Engineer: The target is a DUF2383 domain-containing protein from Planctomycetota: MAAKQAVQEHEAHVGETKAIANHDHDLVHELSKRIDGVWRYDQYLANAKGHDEVRDLWQELKRQDQANVDRLKDLIRKEIQAGCF

The starting minibinder is: SNKVDAEFFKAILLVVLPISGVQSKEARDDIGKSTKKYEKKGKLTVEEAKEFFKKNVAKYVPEEKQERILEAIEELAKNGSLQEIFKIAFEN

The predicted pose of the binder on its target:
Amino acid sequence: MAAKQAVQEHEAHVGETKAIANHDHDLVHELSKRIDGVWRYDQYLANAKGHDEVRDLWQELKRQDQANVDRLKDLIRKEIQAGCF
Amino acid sequence: SNKVDAEFFKAILLVVLPISGVQSKEARDDIGKSTKKYEKKGKLTVEEAKEFFKKNVAKYVPEEKQERILEAIEELAKNGSLQEIFKIAFEN
């Protein structure tokens, strides 16, 4: 109750994208993009057969995005627990 | 009046599944294909968002969470709250 009313009072959240705090919107979109990237690098690796240095880059970027996903999930969980999301 | 931005709703669903432990390229592909017709509209009514969930997403979600997510979609459309849908996603 308080979080919904506070959101309404602070940032005019009314169920529209522009009404949701830019901060919350950014977290969701960024996590969505990092998750997509983890899957996309598997395709890039399949396409780069025989290109060892390029494959090394795709593997490194995949590892980085996996870590980004984990951290973004943790931050969203904390936002939910604090009633801020 | 109570509507949800279609592109953002897609992003929410693509995040909710992995948070809930559902790691499936198939689910991602299904959501991506199914949202194309709604992305041109820009907004979804509550009923359109619920129908999209039931048709394209619910099969990847434990049955007991499905009804709760449908109610959370109402809260999302009504007041922009991400609280309930993400609480459900983080439950084991």

Analyst: All structures and binding outcomes here are computed, not measured.

Engineer: Are the binder edits A11D and V46A expected to strengthen binding?

Analyst: Yes, a large gain is predicted, making this the current lead. In the binder's first helix, Ala11 only grazes the target, whereas Asp11 hydrogen-bonds to target His29 and Ser32. Binder position 46 makes no lasting contact, so the new bonds are the likelier cause, though neither edit is isolated.

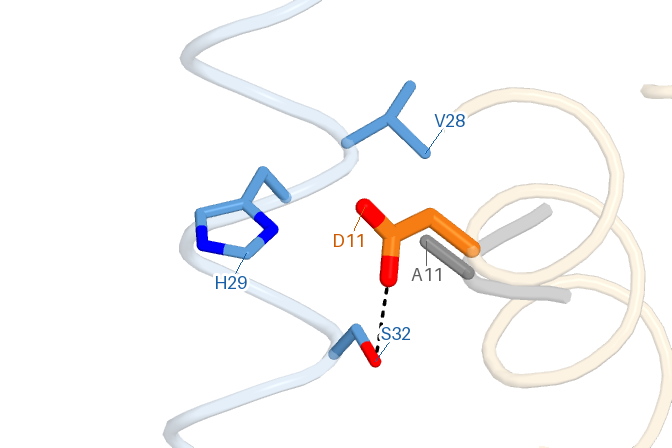
A11D near target Val28, His29 and Ser32, with the old side chain gray, the new orange and target residues blue. These views use one predicted model apiece and draw its polar contacts as dashes; the text counts only contacts that most of the models share.

Engineer: Would one anticipate weaker predicted binding from I12F, R28H and G80A?

Analyst: Yes, far weaker binding is predicted. The lead's Arg28 forms a salt bridge with target Asp36, which a shorter, mostly neutral histidine might not sustain. However, this variant cannot be placed reliably on the target, so the cause is uncertain.

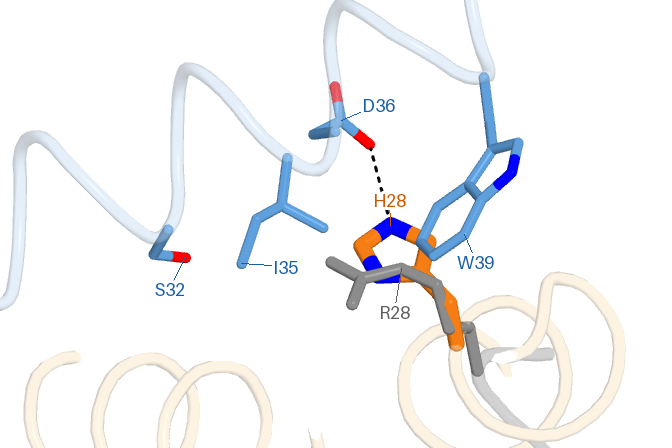
R28H with target Ser32, Ile35, Asp36 and Trp39.

Engineer: Judge S1Q, L14I, V15A and F86L: does predicted binding drop?

Analyst: Yes, it is expected to drop sharply. Binder Leu86 loses phenylalanine's contacts with target Val28 and Ile76, and binder Ala15 gives up valine's packing against target Val28, Leu31 and Ser32. Both smaller side chains may leave hydrophobic surface uncovered.

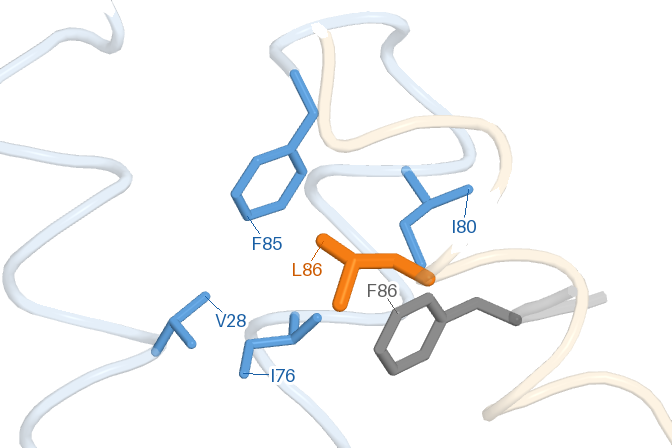
F86L with target Val28, Ile76, Ile80 and Phe85.

Engineer: Do L14I, P18F and I19L help or hurt?

Analyst: They help in the prediction, and this becomes the current lead. Binder Pro18 rests on target Ile35, while Phe18 also reaches target Trp39, Val69 and Lys73. Binder Ile14 settles against target Ser32, Ile35 and Trp39, and position 19 keeps its contact with target Lys73. Broader nonpolar packing plausibly explains the gain.

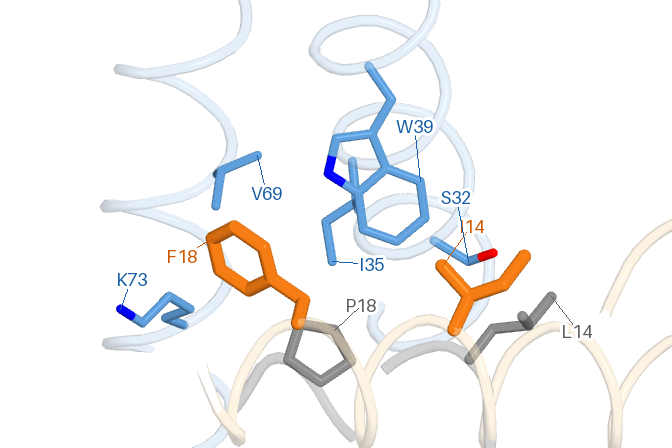
P18F and L14I with target Ser32, Ile35, Trp39, Val69 and Lys73.

Engineer: Would I14L, Q23L and K43E tighten or loosen the modelled grip?

Analyst: Neither is expected, so the lead stays. Binder position 14 loses target Trp39, while binder Leu23 and Lys25 pick it up, perhaps an even trade.

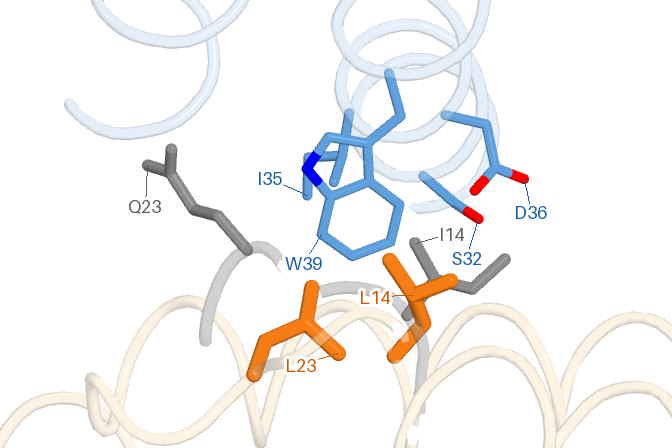
I14L and Q23L with target Ser32, Ile35, Asp36 and Trp39.

Engineer: Are F8H, Q23E and K87Y expected to strengthen binding?

Analyst: No, they are predicted to weaken it. Binder His8 keeps target His25 and Val28, but both it and binder Leu82 lose target Ile20. A smaller, more polar ring may suit that hydrophobic residue less well.

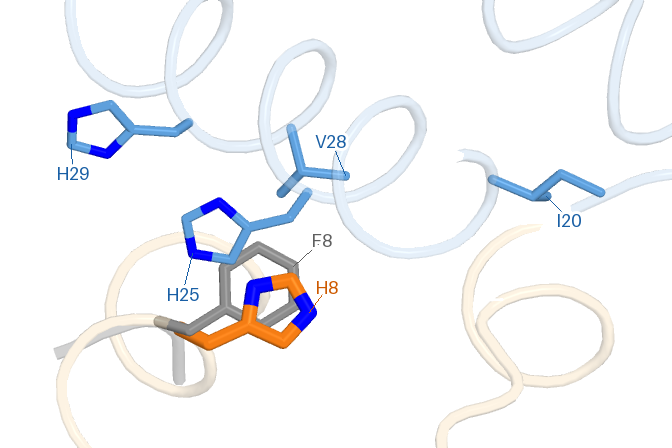
F8H with target Ile20, His25, Val28 and His29.

Engineer: Should we anticipate poorer predicted binding with L17M, K43R, F86G and F90H?

Analyst: Yes, much poorer binding is expected. Without a side chain, binder Gly86 cannot replace the ring against target Val28, Ile80 and Phe85. Binder His90 keeps target Ile80 but loses Lys73, Ile76 and Arg77. Stripping this packing from the binder's fifth helix is the likely cost.

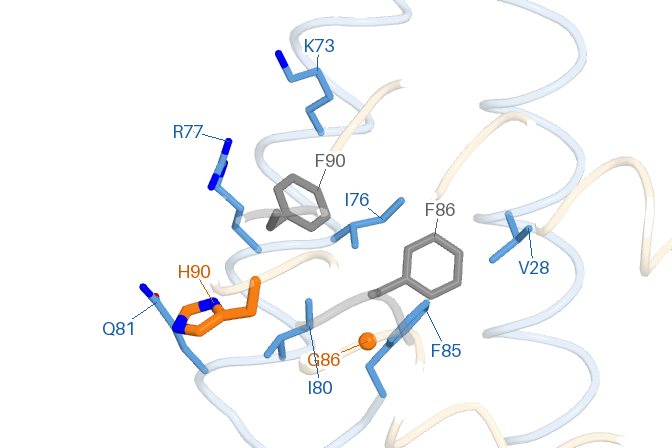
F90H and F86G with target Val28, Lys73, Ile76, Arg77, Ile80 and Phe85.

Engineer: Judge F8L, V22I, R28Y and K43Q: does predicted binding fall?

Analyst: Yes, computed binding falls steeply. Binder Leu8 no longer reaches target Val28, and binder Tyr28 lies against target Ile35 and Trp39 without the bridge to Asp36. Binder Ile14 also loses target Ser32. Any of these could contribute.

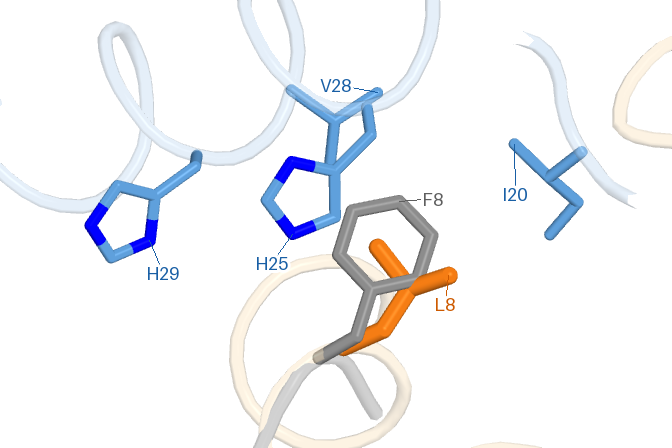
F8L with target Ile20, His25, Val28 and His29.

Engineer: Do V15Y, K25S and F90K help or hurt?

Analyst: They are predicted to hurt badly. Tyrosine may crowd the spot where binder Val15 meets target Leu31 and Ser32, and binder Lys90 would bring positive charge toward target Lys73 and Arg77. With no trustworthy bound arrangement, both ideas remain conjecture.

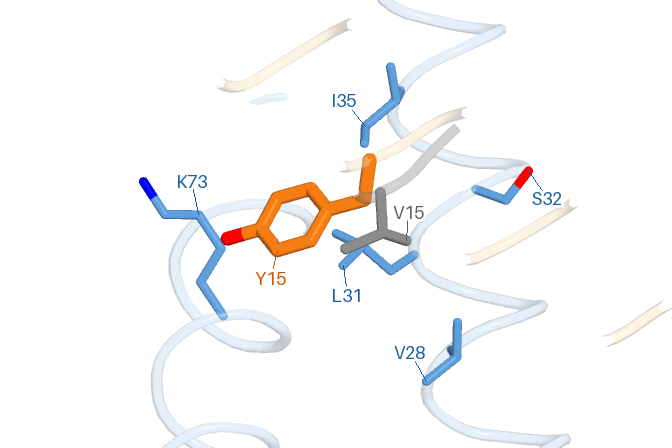
V15Y with target Val28, Leu31, Ser32, Ile35 and Lys73.

Engineer: Would I14T, F18Y, R28L and K87E tighten or loosen the modelled grip?

Analyst: Neither, by prediction, and the lead is unchanged. Binder Thr14 and Tyr18 lose target Trp39 but retain their other packing. Binder Leu28 stays against that tryptophan while giving up the salt bridge to target Asp36, suggesting the bridge is dispensable here.

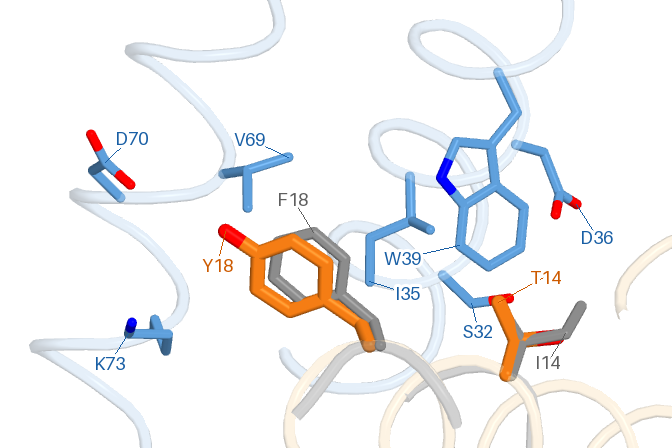
F18Y and I14T with target Ser32, Ile35, Trp39, Val69 and Lys73.

Engineer: Are I14L, F18L, R28V and K43E expected to strengthen binding?

Analyst: No, a large loss is predicted. Binder positions 14 and 18 both leave target Trp39, and binder Val28 cannot bridge to target Asp36. The previous variant tolerates those same losses, but here binder Leu14 also loses target Ile35 and binder Val15 loses target Ser32, which may matter more.

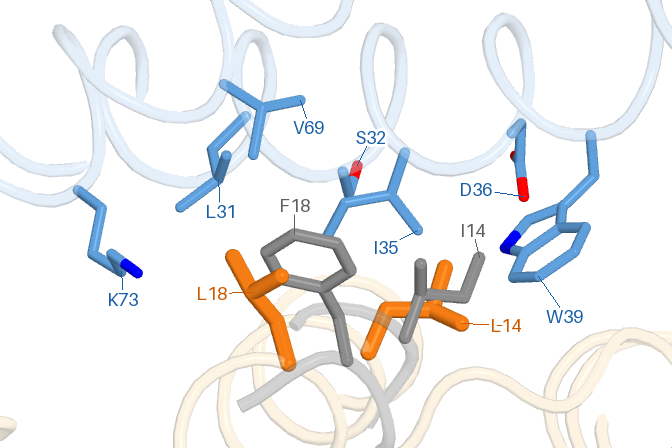
F18L and I14L with target Leu31, Ser32, Ile35, Trp39, Val69 and Lys73.

Engineer: Would Q23V with K25L be expected to bind less well than the current lead?

Analyst: Yes, weaker binding is predicted. Binder Leu25 gains packing against target Trp39 and Gln43, while Val23, in a binder loop, only skims the tryptophan. Binder Gln83 loses a backbone hydrogen bond with target Phe85, but the contacts do not clearly explain the decline.

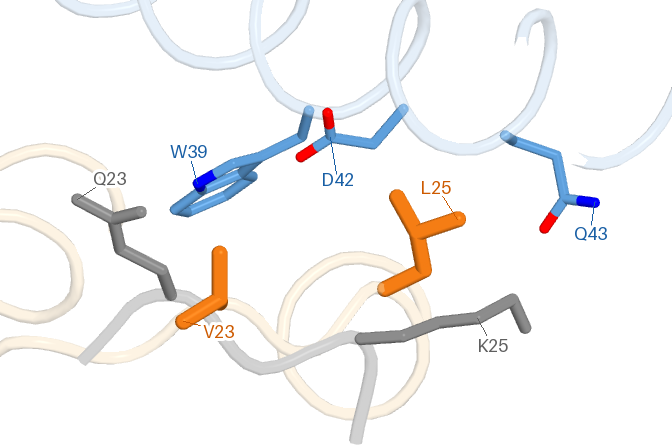
K25L and Q23V with target Trp39, Asp42 and Gln43.

Engineer: Judge D11A, E39K and Q83E: does predicted binding drop?

Analyst: Yes, modelled binding drops. Binder Ala11 forfeits the hydrogen bonds to target His29 and Ser32. Binder Glu83 loses those to the backbone of target Ile80 and Phe85, fitting a carboxylate's inability to donate as glutamine does. Either loss could be responsible.

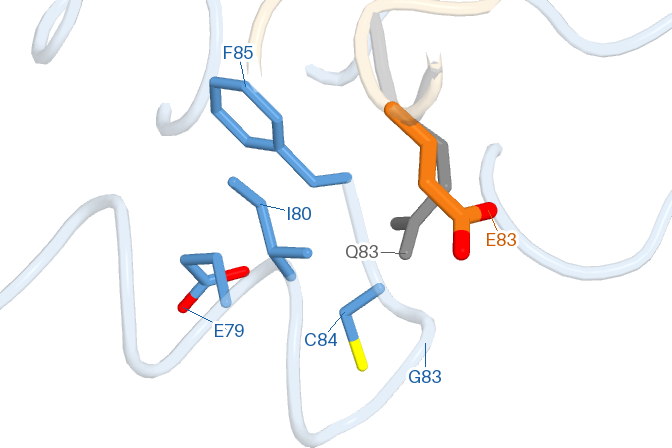
Q83E with target Ile80, Gly83 and Phe85.

Engineer: Do Q23V, K25L, R28L and S34E help or hurt?

Analyst: They are predicted to help, giving a new current lead. Binder Val23, Leu25 and Leu28 gather around target Trp39, with Val23 adding a backbone hydrogen bond. Replacing binder Arg28 removes a positive charge near target Arg40, which now pairs with binder Asp29. Since Q23V and K25L fare worse by themselves, R28L may enable this arrangement, although S34E, which makes no lasting contact, cannot be excluded.

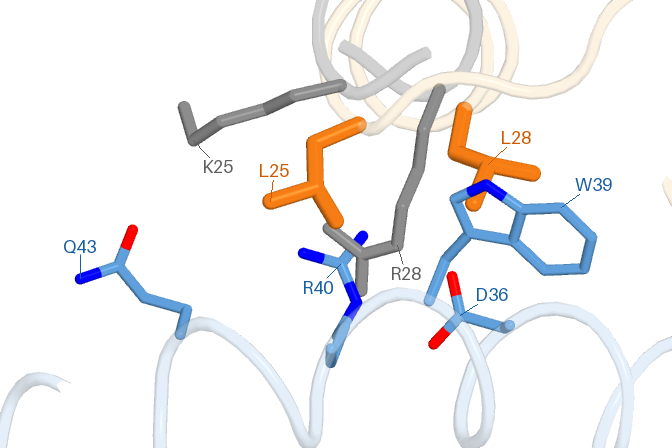
R28L and K25L with target Asp36, Trp39, Arg40 and Gln43.

Engineer: Would S1P, F18I, V23I and K43I tighten or loosen the modelled grip?

Analyst: Loosen it greatly, according to the prediction. Binder Ile18 misses target Trp39 and Val69, binder Ile23 lacks the backbone hydrogen bond, and the bridge to target Arg40 disappears. Isoleucine may lack the reach of an aromatic ring at position 18.

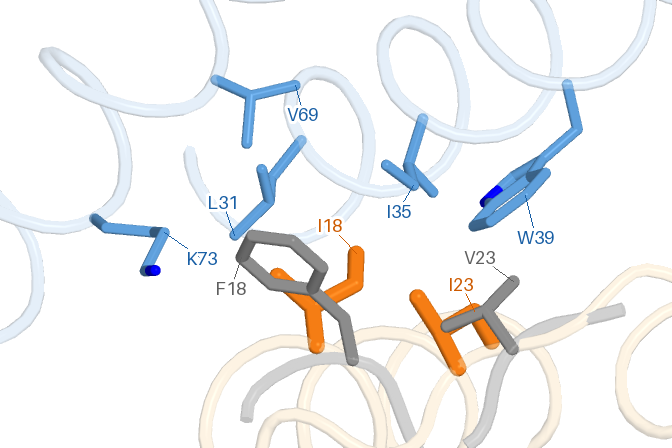
F18I and V23I with target Ile35, Trp39, Val69 and Lys73.

Engineer: Are N2M, L28V and K87T expected to strengthen binding?

Analyst: No, weakening is predicted. Binder Met2 gains a backbone hydrogen bond with target Ile20, but the shorter binder Val28 loses target Asp36, and the hydrogen bond to target Trp39 and bridge to Arg40 vanish. Leucine's length may support that cluster.

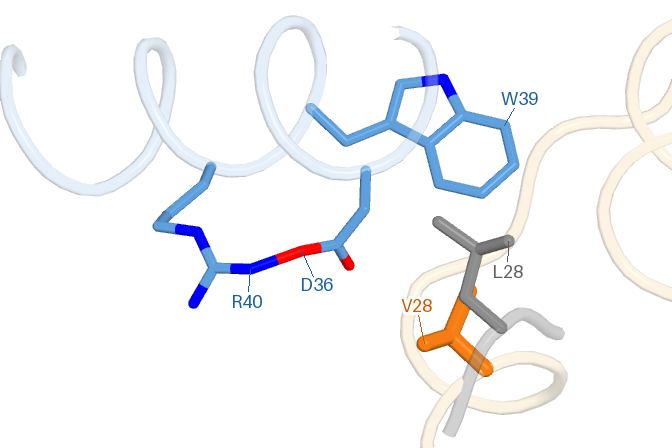
L28V with target Asp36, Trp39 and Arg40.

Engineer: Should we anticipate weaker predicted binding from I14N and K87Y?

Analyst: Yes, that is the prediction. Binder Asn14 hydrogen-bonds to target Ser32 but surrenders packing there and on Ile35, while binder Val23 loses its bond to target Trp39. Binder Tyr87 leaning on target Ile80 apparently does not compensate.

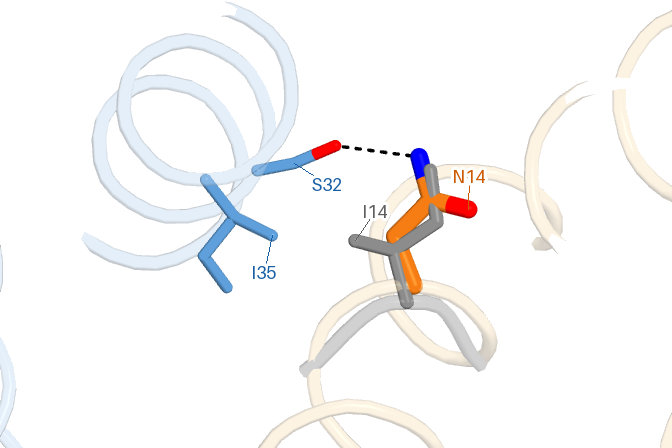
I14N with target Ser32 and Ile35.

Engineer: Judge L19F, V23T, L76E and G80H: does computed binding fall?

Analyst: Yes, predicted binding falls a long way. The binder shifts, its Thr23 loses its hold on target Trp39, and its Phe8 and Leu82 leave target Ile20. Such widespread change cannot be pinned on one edit.

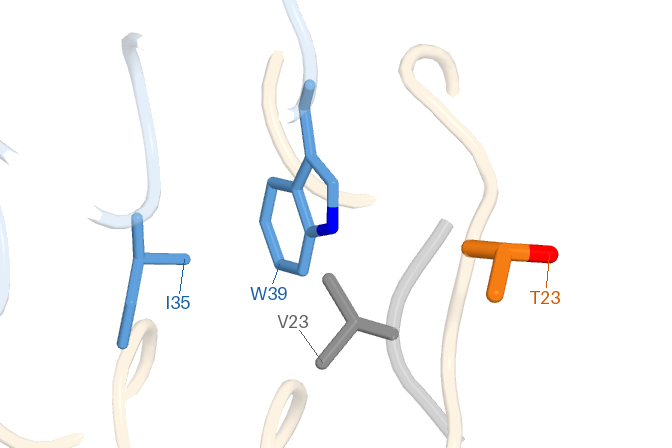
V23T with target Ile35 and Trp39.

Engineer: Which design is best overall?

Analyst: The one carrying A11D, V46A, L14I, P18F, I19L, Q23V, K25L, R28L and S34E, predicted to bind far better than the start: SNKVDAEFFKDILIVVLFLSGVVSLEALDDIGKETKKYEKKGKLTAEEAKEFFKKNVAKYVPEEKQERILEAIEELAKNGSLQEIFKIAFEN

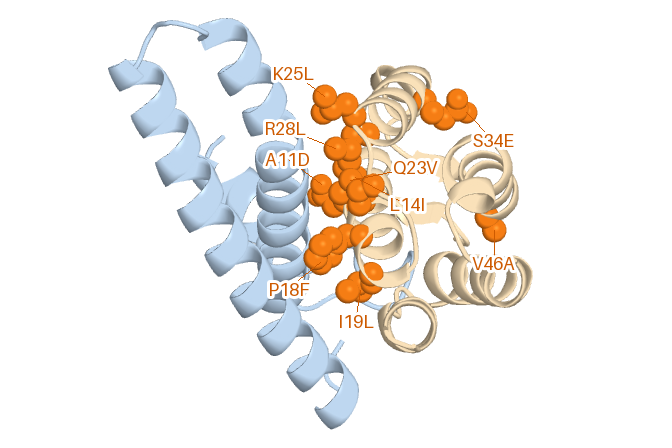
The final complex, with the target pale blue, the binder pale orange and side chains changed from the start as orange spheres.

Engineer: What does this target want from a binder?

Analyst: The predictions favor broad hydrophobic coverage: binder Phe8 against target Ile20 and Val28, an aromatic at binder position 18 against target Ile35 and Val69, and binder Phe86 and Phe90 around target Ile80. Compact branched residues suit binder positions 14 and 15, while binder Val23, Leu25 and Leu28 are favored together around target Trp39.

The favored polar links run from binder Asp11 to target His29 and Ser32, binder Asp29 to target Arg40, and binder Gln83 to the target backbone. The predictions argue against shrinking the aromatics, removing these links, or trading packing at 14 for a hydrogen bond. Because the edits come in groups, each single-position preference remains an inference.